Engineer: The target is thioredoxin-1 from Sedimentisphaera, and the binder is a 64-residue minibinder.
Target sequence: MNQESKATSIKELGSRIKNGTWLVMFAAEWSSPCMRQAEILEAVEDSLREMGLKTAQLSSENFPELAERWSILAYPTILIIRNGSVKCRLIGVQSAESIWKAADRINKKQN
Starting binder sequence: QSFFAYYDMDPDEFRAIAYNHIKNVLKEEGLEELEEYVRQLLGVMSDRKAEIFKAVFLEVLKEQ

The predicted pose of the binder on its target:
Amino acid sequence: MNQESKATSIKELGSRIKNGTWLVMFAAEWSSPCMRQAEILEAVEDSLREMGLKTAQLSSENFPELAERWSILAYPTILIIRNGSVKCRLIGVQSAESIWKAADRINKKQN
Amino acid sequence: QSFFAYYDMDPDEFRAIAYNHIKNVLKEEGLEELEEYVRQLLGVMSDRKAEIFKAVFLEVLKEQ
């Protein structure tokens, strides 16, 4: 992704996360814990989609400005973002159950 | 298990980065979310980095 494309993608993602509930995973490329987390997330994606959550996986090497903006200091990190606001952070490798429970809790909240 | 991004950073530089992010999380997400952020990050840091991070967290709270 060239620099102009990255800038457009960052702006577009920022616009899209203002509506609905998103689960965003930040990963470091070539990281064993991040690869494990991606597998776990894949196993729970259908359940998340049934709740109405959208998912995204971002490489911090490709989106350093978003990692900085969202204060990502460790990998993997999962954010749950509702209507543009971070509602939950899960830092480090998380079980499918932990991810699902966090998503369910946030999805059931009104704000 | 987890990868902490600032493993080899100079302590003074790390303190500045920690301050900036702790203030950002407090501003954007509130105190309860900041407390959880700090708790989780302390679980993935070395003892030396954790001491710095805790000190900065307490400093930011005192400023409020």

Analyst: Everything here, structures and outcomes alike, is computed by a structure prediction model; no experiment has tested it.

Engineer: The first mutant carries one replacement in the binder's helix 1, His21 to Tyr. What does the histidine do beforehand?

Analyst: It hydrogen-bonds to the target's Glu68 and Ser71 and lies against both, as well as Leu73. The mutant is inferior by the score, so the starting design remains the running best. Tyr21 still rests on Ser71 and Leu73 but loses Glu68 and both hydrogen bonds. Nearby, the binder's Asn24 gives up its bond to the backbone of Arg69, and Tyr37 shifts its own from the backbone of Ser71 to that of Arg89. Probably the larger ring cannot replace histidine's polar contacts without disturbing its neighbors.

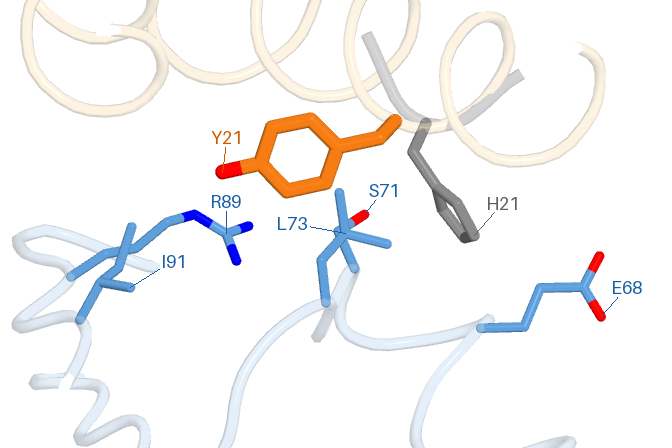
His21 to Tyr on the binder, old side chain gray and new one orange, with the target's Glu68, Ser71, Leu73, Arg89 and Ile91 in blue. In every panel, a dashed line is a polar contact in that particular model; the text goes by what most predictions agree on, which may be fewer bonds.

Engineer: Next, Ile17 to Glu, also in helix 1. Is that residue even at the interface?

Analyst: Only at its edge, where it grazes the target's Leu73. Even so, the mutant is far inferior by the score, and the running best stands. The model no longer settles on a way for the binder to dock. A likely reason is that a negative charge suits the neighborhood of a greasy leucine poorly.

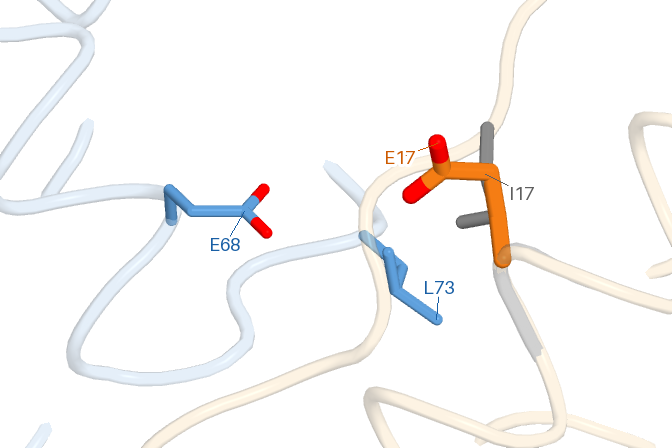
Ile17 to Glu, with the mutant laid onto the earlier design's pose, near the target's Glu68 and Leu73.

Engineer: Now three replacements together: Glu29 to Ala in helix 1, and Tyr37 to Phe and Val44 to Thr in helix 2. What is at stake?

Analyst: Glu29 forms a salt bridge with the target's Arg89 and leans on Val86. Tyr37 hydrogen-bonds to the backbone of Ser71 and covers Ser71 and Arg89. Val44 makes only slight contact with Ala74. By the score, the mutant is far inferior, and the running best is unchanged. The predicted docking is lost. Removing a charge and a hydroxyl that both serve the interface may well contribute, but the three changes cannot be separated here.

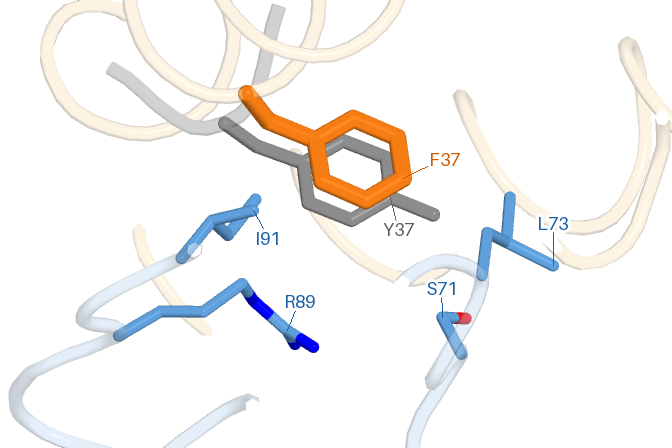
Tyr37 to Phe, one of the three replacements, near the target's Ser71, Leu73, Arg89 and Ile91.

Engineer: Gln40 to Glu, in helix 2, swaps an amide for a carboxylate of nearly the same size. What does Gln40 hold?

Analyst: Its side chain hydrogen-bonds to the backbone of the target's Arg89 and Ile91, and it also lies against Ile91. The mutant turns out far inferior by the score and is not carried forward. No reliable docked arrangement remains. Since size hardly changes, the added charge is the likely culprit.

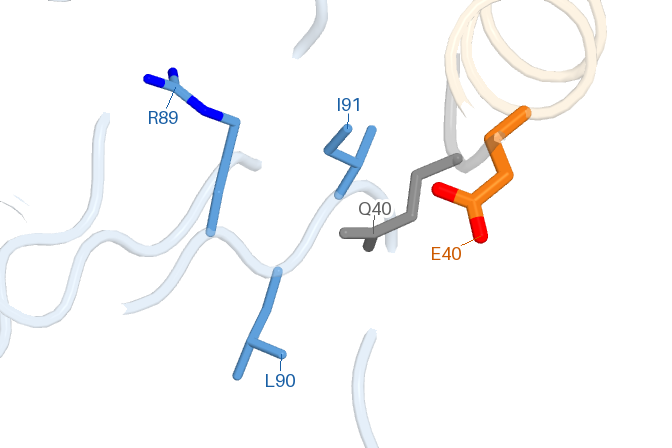
Gln40 to Glu, near the target's Arg89, Leu90 and Ile91.

Engineer: Phe3 to Tyr, in the loop at the start of the binder, adds one hydroxyl. What is Phe3 doing?

Analyst: Its backbone pairs with the backbone of the target's Tyr75, and its ring sits against that same residue. This mutant is superior by the score and becomes the running best. Tyr3 keeps both contacts, while the binder's Ala5 loses its packing against Tyr75. The listed contacts therefore don't account for the gain; a hydroxyl that tolerates water at the rim of the interface is one possible reason.

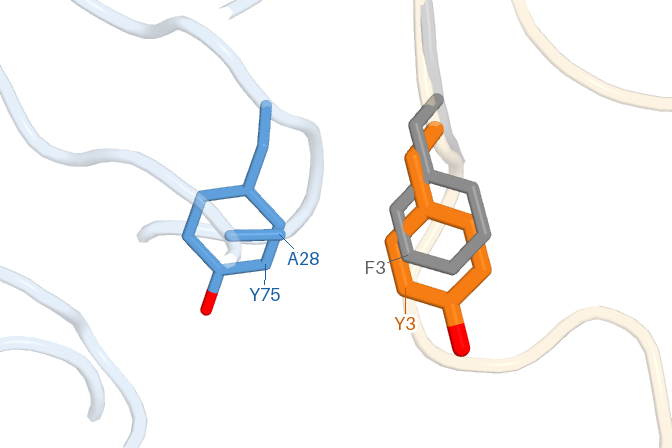
Phe3 to Tyr, near the target's Ala28 and Tyr75.

Engineer: With Tyr3 in place, the next replacement is Asn20 to Arg in helix 1. Does Asn20 touch the target?

Analyst: Not in any lasting way. The mutant is superior by the score, and Arg20 joins Tyr3 in the running best. The new side chain forms a salt bridge with the target's Glu68, a pairing of opposite charges that plausibly explains the predicted improvement.

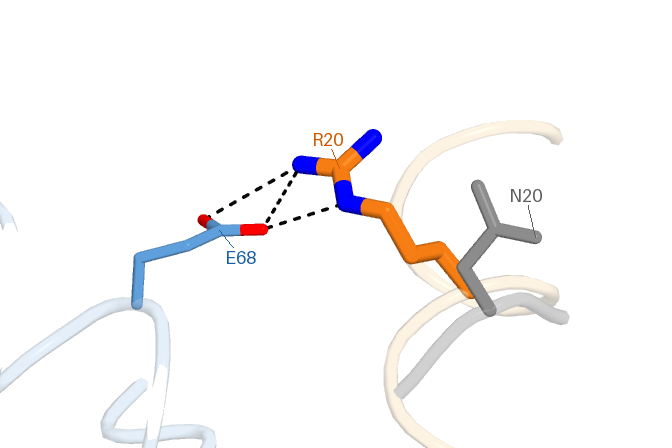
Asn20 to Arg, near the target's Glu68.

Engineer: Tyr6 to Phe, back in the opening loop, removes a hydroxyl. What does the tyrosine contact?

Analyst: The target's Leu73, through packing alone. By the score the mutant is on a par with the running best, which keeps Tyr6. Phe6 covers Leu73 just as before. The ring seems to be what matters here, with the hydroxyl adding little.

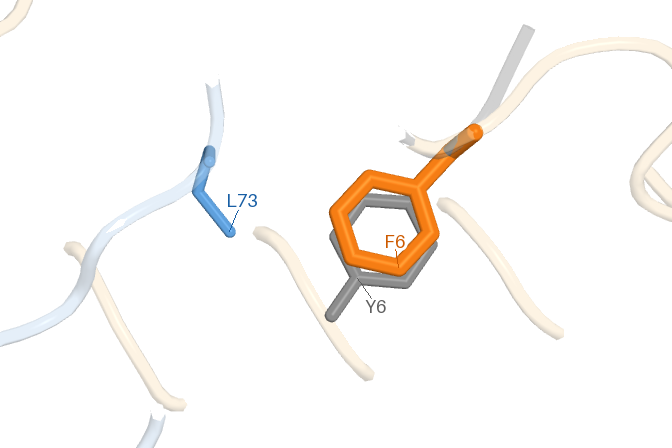
Tyr6 to Phe, near the target's Leu73.

Engineer: Another triple: Arg20 to Ile and Val25 to Thr in helix 1, with Val44 to Ile in helix 2. What do these three contribute?

Analyst: Arg20 supplies the salt bridge to the target's Glu68. Val25 brushes Ser71 and Arg89, and Val44 brushes Ala74. The mutant is far inferior by the score, so all three residues stay as they were. The model finds no dependable docking. Losing the charge pair with Glu68 probably hurts, though the trial cannot apportion the blame.

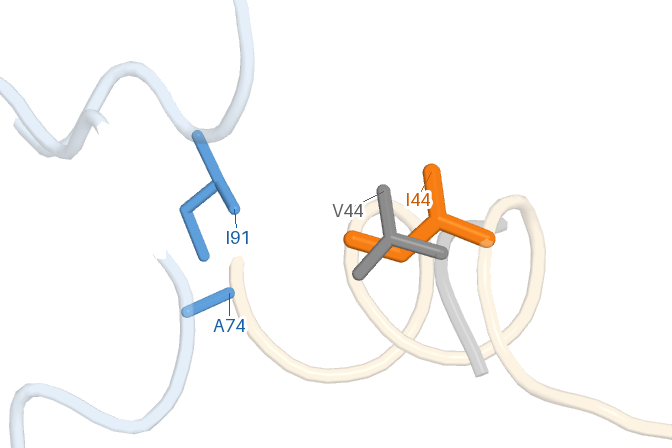
Val44 to Ile, one of the three replacements, with the mutant laid onto the earlier design's pose, near the target's Ala74 and Ile91.

Engineer: Three in helix 1 this time: Arg20 to Tyr, His21 to Lys and Glu29 to Met. Which contacts do they put at risk?

Analyst: Both salt bridges, Arg20 with the target's Glu68 and Glu29 with its Arg89, plus histidine's hydrogen bonds to Glu68 and Ser71. Glu29 also rests on Val86. Far inferior by the score, this mutant leaves the running best alone. Its docking is unresolved. Two charge pairs are removed at once, a plausible cause, but no single replacement can be singled out.

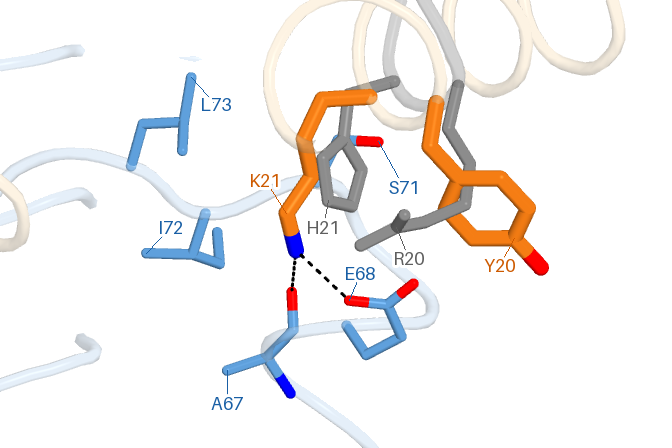
His21 to Lys and Arg20 to Tyr, near the target's Ala67, Glu68, Ser71, Ile72 and Leu73.

Engineer: What about Ile17 to Asn and Glu29 to Asp in helix 1, combined with Gln40 to Lys in helix 2?

Analyst: Beforehand, Ile17 grazes the target's Leu73, Glu29 bridges to Arg89 and leans on Val86, and Gln40 bonds to the backbone of Arg89 and Ile91 while covering Ile91. The mutant is again far inferior by the score, and the running best holds. Here the docking stays recognizable: Asn17 still grazes Leu73, and Asp29 keeps the salt bridge but not Val86. Lys40 keeps Ile91 but neither hydrogen bond. The shorter acid and the lost amide may each cost something; their shares are unknown.

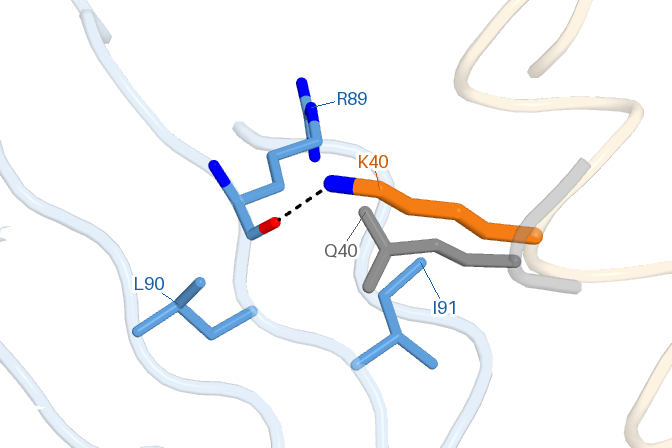
Gln40 to Lys, one of the three replacements, near the target's Arg89, Leu90 and Ile91.

Engineer: Arg20 to Trp tests that helix 1 position alone, trading charge for a large aromatic ring. How does it do?

Analyst: The arginine it replaces is salt-bridged to the target's Glu68. By the score, the mutant is far inferior, and Arg20 stays. Trp20 does lie against Glu68, but the binder's His21 loses its hydrogen bond to that residue. An uncharged ring probably cannot make up for the missing charge pair beside an acid.

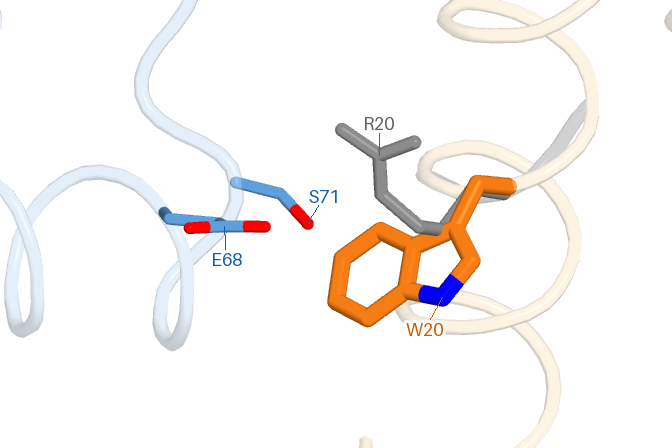
Arg20 to Trp, near the target's Glu68 and Ser71.

Engineer: Next come Tyr3 to Ile in the opening loop and, in helix 1, Asn24 to Ala and Glu29 to Ala. What do the old side chains do?

Analyst: Tyr3 packs on the target's Tyr75, with backbone pairing there too. Asn24 hydrogen-bonds to Ser71 and to the backbone of Arg69. Glu29 has its salt bridge to Arg89 and its contact with Val86. The mutant is inferior by the score, though not drastically, and is set aside. Ile3 keeps the backbone pairing but moves its packing to Ser31; Ala24 scarcely meets Ser71, and Ala29 reaches nothing consistently. Lost polar contacts are a reasonable explanation, shared among three changes.

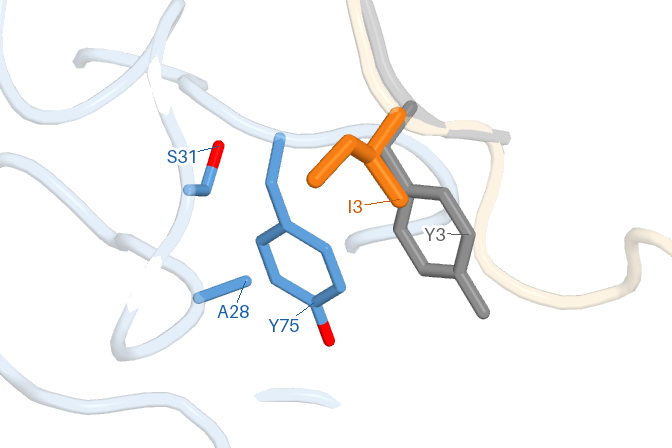
Tyr3 to Ile, one of the three replacements, near the target's Ala28, Ser31 and Tyr75.

Engineer: Tyr37 to Arg, in helix 2, puts a positive charge in place of a ring. What surrounds it?

Analyst: The target's Ser71, whose backbone the tyrosine hydrogen-bonds, and Arg89, which it also covers. The mutant is far inferior by the score, leaving the running best unchanged. The docking can no longer be placed with confidence. Repulsion between Arg37 and the target's own Arg89 is a likely factor.

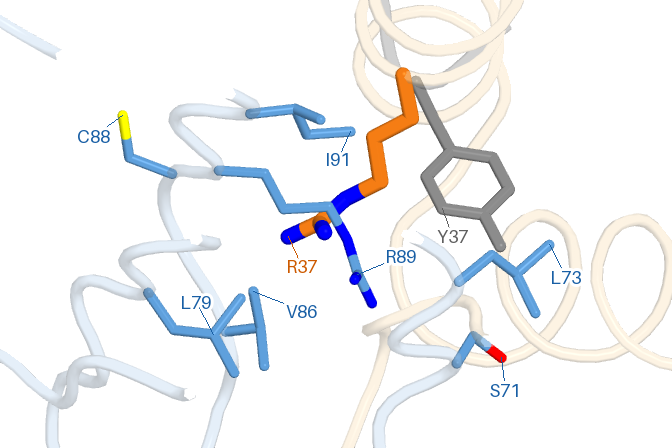
Tyr37 to Arg, with the mutant laid onto the earlier design's pose, near the target's Ser71, Leu73, Leu79, Val86, Cys88, Arg89 and Ile91.

Engineer: Phe53 to Asp is the first replacement in helix 3 so far. What does the phenylalanine touch?

Analyst: The target's Leu73, by packing. Once more the mutant is far inferior by the score, and Phe53 remains. The predicted docking falls apart. A small, charged side chain is presumably a poor substitute for a greasy ring against leucine.

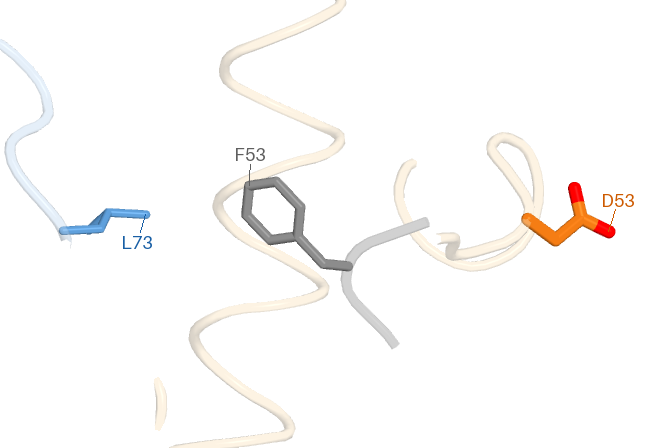
Phe53 to Asp, with the mutant laid onto the earlier design's pose, near the target's Leu73.

Engineer: Glu29 to Val isolates a helix 1 position seen only in combinations until now. Could valine make do with Val86?

Analyst: Glu29 uses both the target's Val86, by packing, and Arg89, by salt bridge. The valine mutant is far inferior by the score, so the glutamate stays. Val29 hardly meets Val86 and has no bridge to Arg89. Elsewhere, the binder's Ser2 gains a hydrogen bond to the backbone of Val93, which evidently doesn't compensate. The lost charge pair is the likely reason.

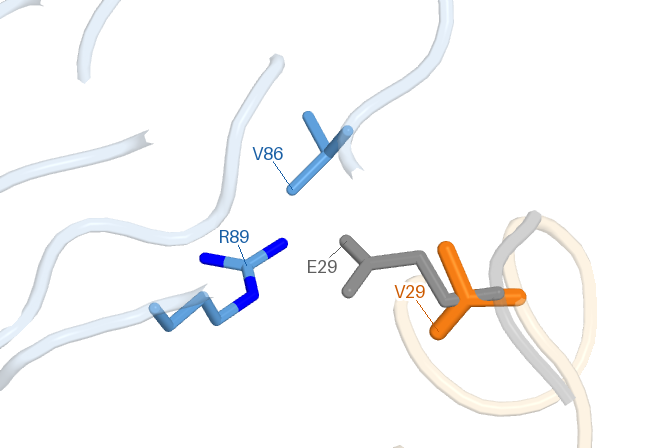
Glu29 to Val, near the target's Val86 and Arg89.

Engineer: Tyr37 to His keeps an aromatic ring in helix 2, but a smaller one. Is that enough?

Analyst: The tyrosine's tasks are the same as before: the bond to the backbone of the target's Ser71, and cover over Ser71 and Arg89. The mutant is far inferior by the score and is dropped. The docking becomes uncertain. Histidine is smaller and lacks the phenol, so it probably cannot fill both roles.

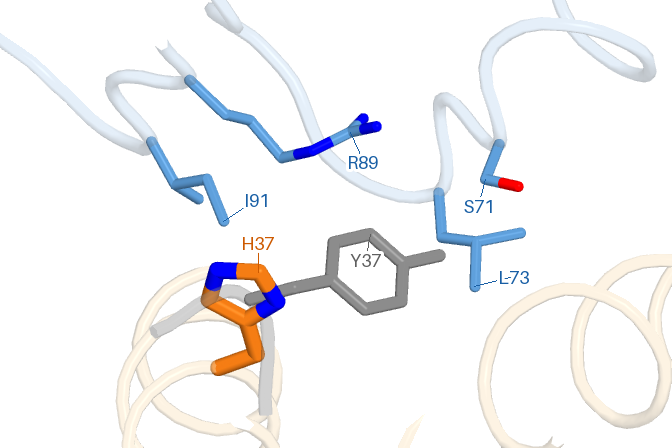
Tyr37 to His, near the target's Ser71, Leu73, Arg89 and Ile91.

Engineer: Three scattered replacements follow: Asp10 to Pro in a loop, Glu33 to Ala in helix 2 and Ala55 to Glu in helix 3. Do any touch the target?

Analyst: Only Glu33, which skims the target's Lys87 and Cys88. The mutant is superior by the score, and all three replacements enter the running best. None of the new residues has a lasting contact with the target, so the contacts don't explain the gain, nor can it be assigned to any one change.

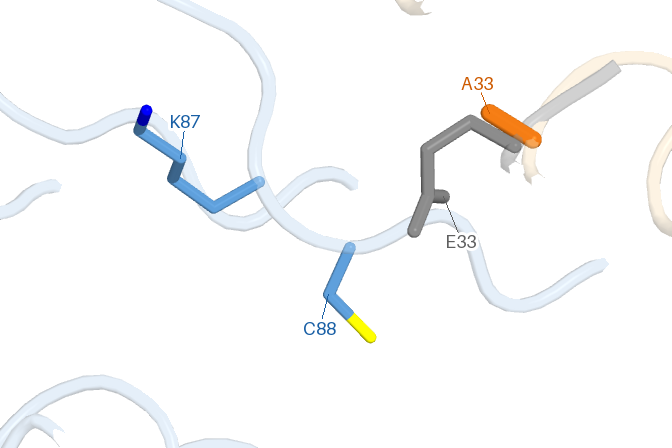
Glu33 to Ala, one of the three replacements, near the target's Lys87 and Cys88.

Engineer: Asp47 to Glu, in helix 3, lengthens an acid by one carbon. Does it face the target?

Analyst: No, Asp47 has no steady contact there. The mutant is level with the running best by the score, and Asp47 is kept. Glu47 doesn't reach the target either; same charge, similar size and no contact fit the lack of change.

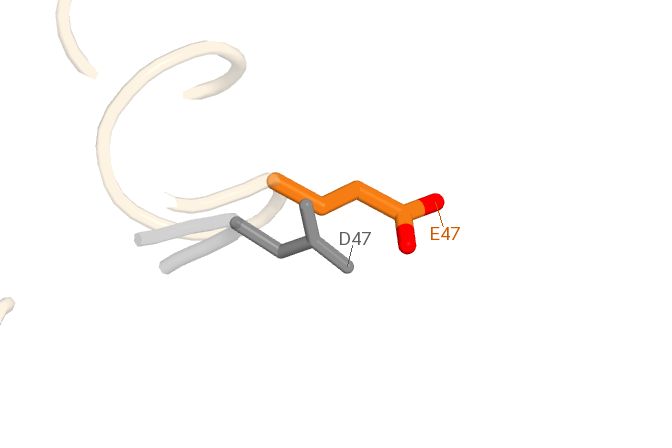
Asp47 to Glu, with no target residue close enough to be drawn.

Engineer: And Tyr3 to Gly in the opening loop, with Glu29 to Ala in helix 1 and Phe53 to Gln in helix 3?

Analyst: Those residues supply packing on the target's Tyr75, the salt bridge to Arg89 with contact to Val86, and packing on Leu73. The mutant is far inferior by the score, and the running best stays put. Gly3 retains only its backbone pairing with Tyr75, Ala29 makes no steady contact, and Gln53 just grazes Leu73. The binder's Gln1 and Ala5 also lose their backbone pairings with Val93 and Leu73. Lost side-chain bulk probably matters, but the effects are entangled.

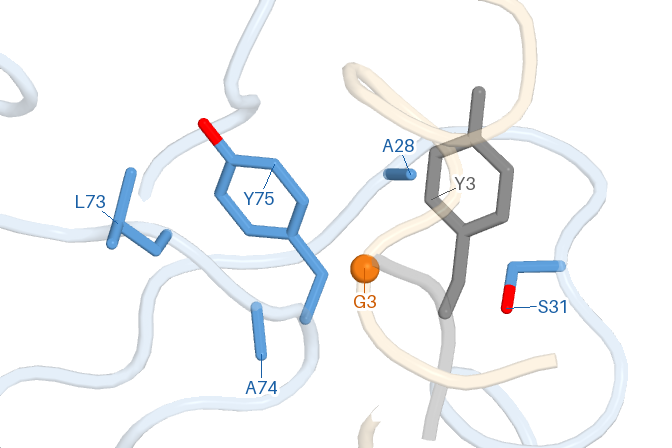
Tyr3 to Gly, one of the three replacements, near the target's Ala28, Ser31, Leu73, Ala74 and Tyr75.

Engineer: Which design ends up best overall?

Analyst: The one with Tyr3, Pro10, Arg20, Ala33 and Glu55. It is far superior to the starting design by the score, and its interface is predicted with confidence.
Final binder sequence: QSYFAYYDMPPDEFRAIAYRHIKNVLKEEGLEALEEYVRQLLGVMSDRKAEIFKEVFLEVLKEQ

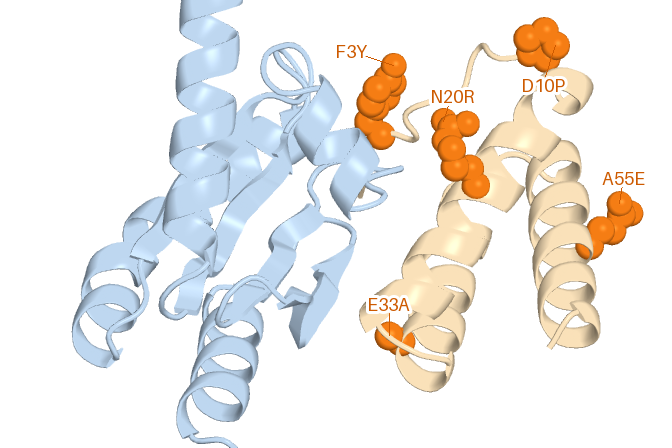
The whole final complex, target pale blue and binder pale orange, with the side chains that differ from the start shown as orange spheres.

Engineer: So what does this target want from a binder?

Analyst: The predictions favor greasy cover over the target's Leu73, charges matched to its Glu68 and Arg89, and side chains that bond to its exposed backbone. For the first, Phe53 should stay aromatic, position 6 accepts Tyr or Phe, and Ile17 is best left apolar. In the opening loop, Tyr3 is preferred to Phe; Ile and Gly appear there only in losing combinations.

For the charges, Arg20 suits Glu68, and Trp alone is a poor exchange. Glu29 suits Arg89: Val alone fails, while Ala, Met and Asp are tested only alongside other changes. His21 is worth keeping for its polar contacts, since Tyr alone does worse.

For the backbone, Tyr37 and Gln40 look hard to replace. Arg or His at 37, and Glu at 40, each fail alone. Asn24 bonds there too, but its own weight is untested. What to avoid, then, is an acid near Leu73, a positive charge facing Arg89, or a bulky ring in place of a working charge pair. Residues away from the interface can matter as well, though these predictions don't show why.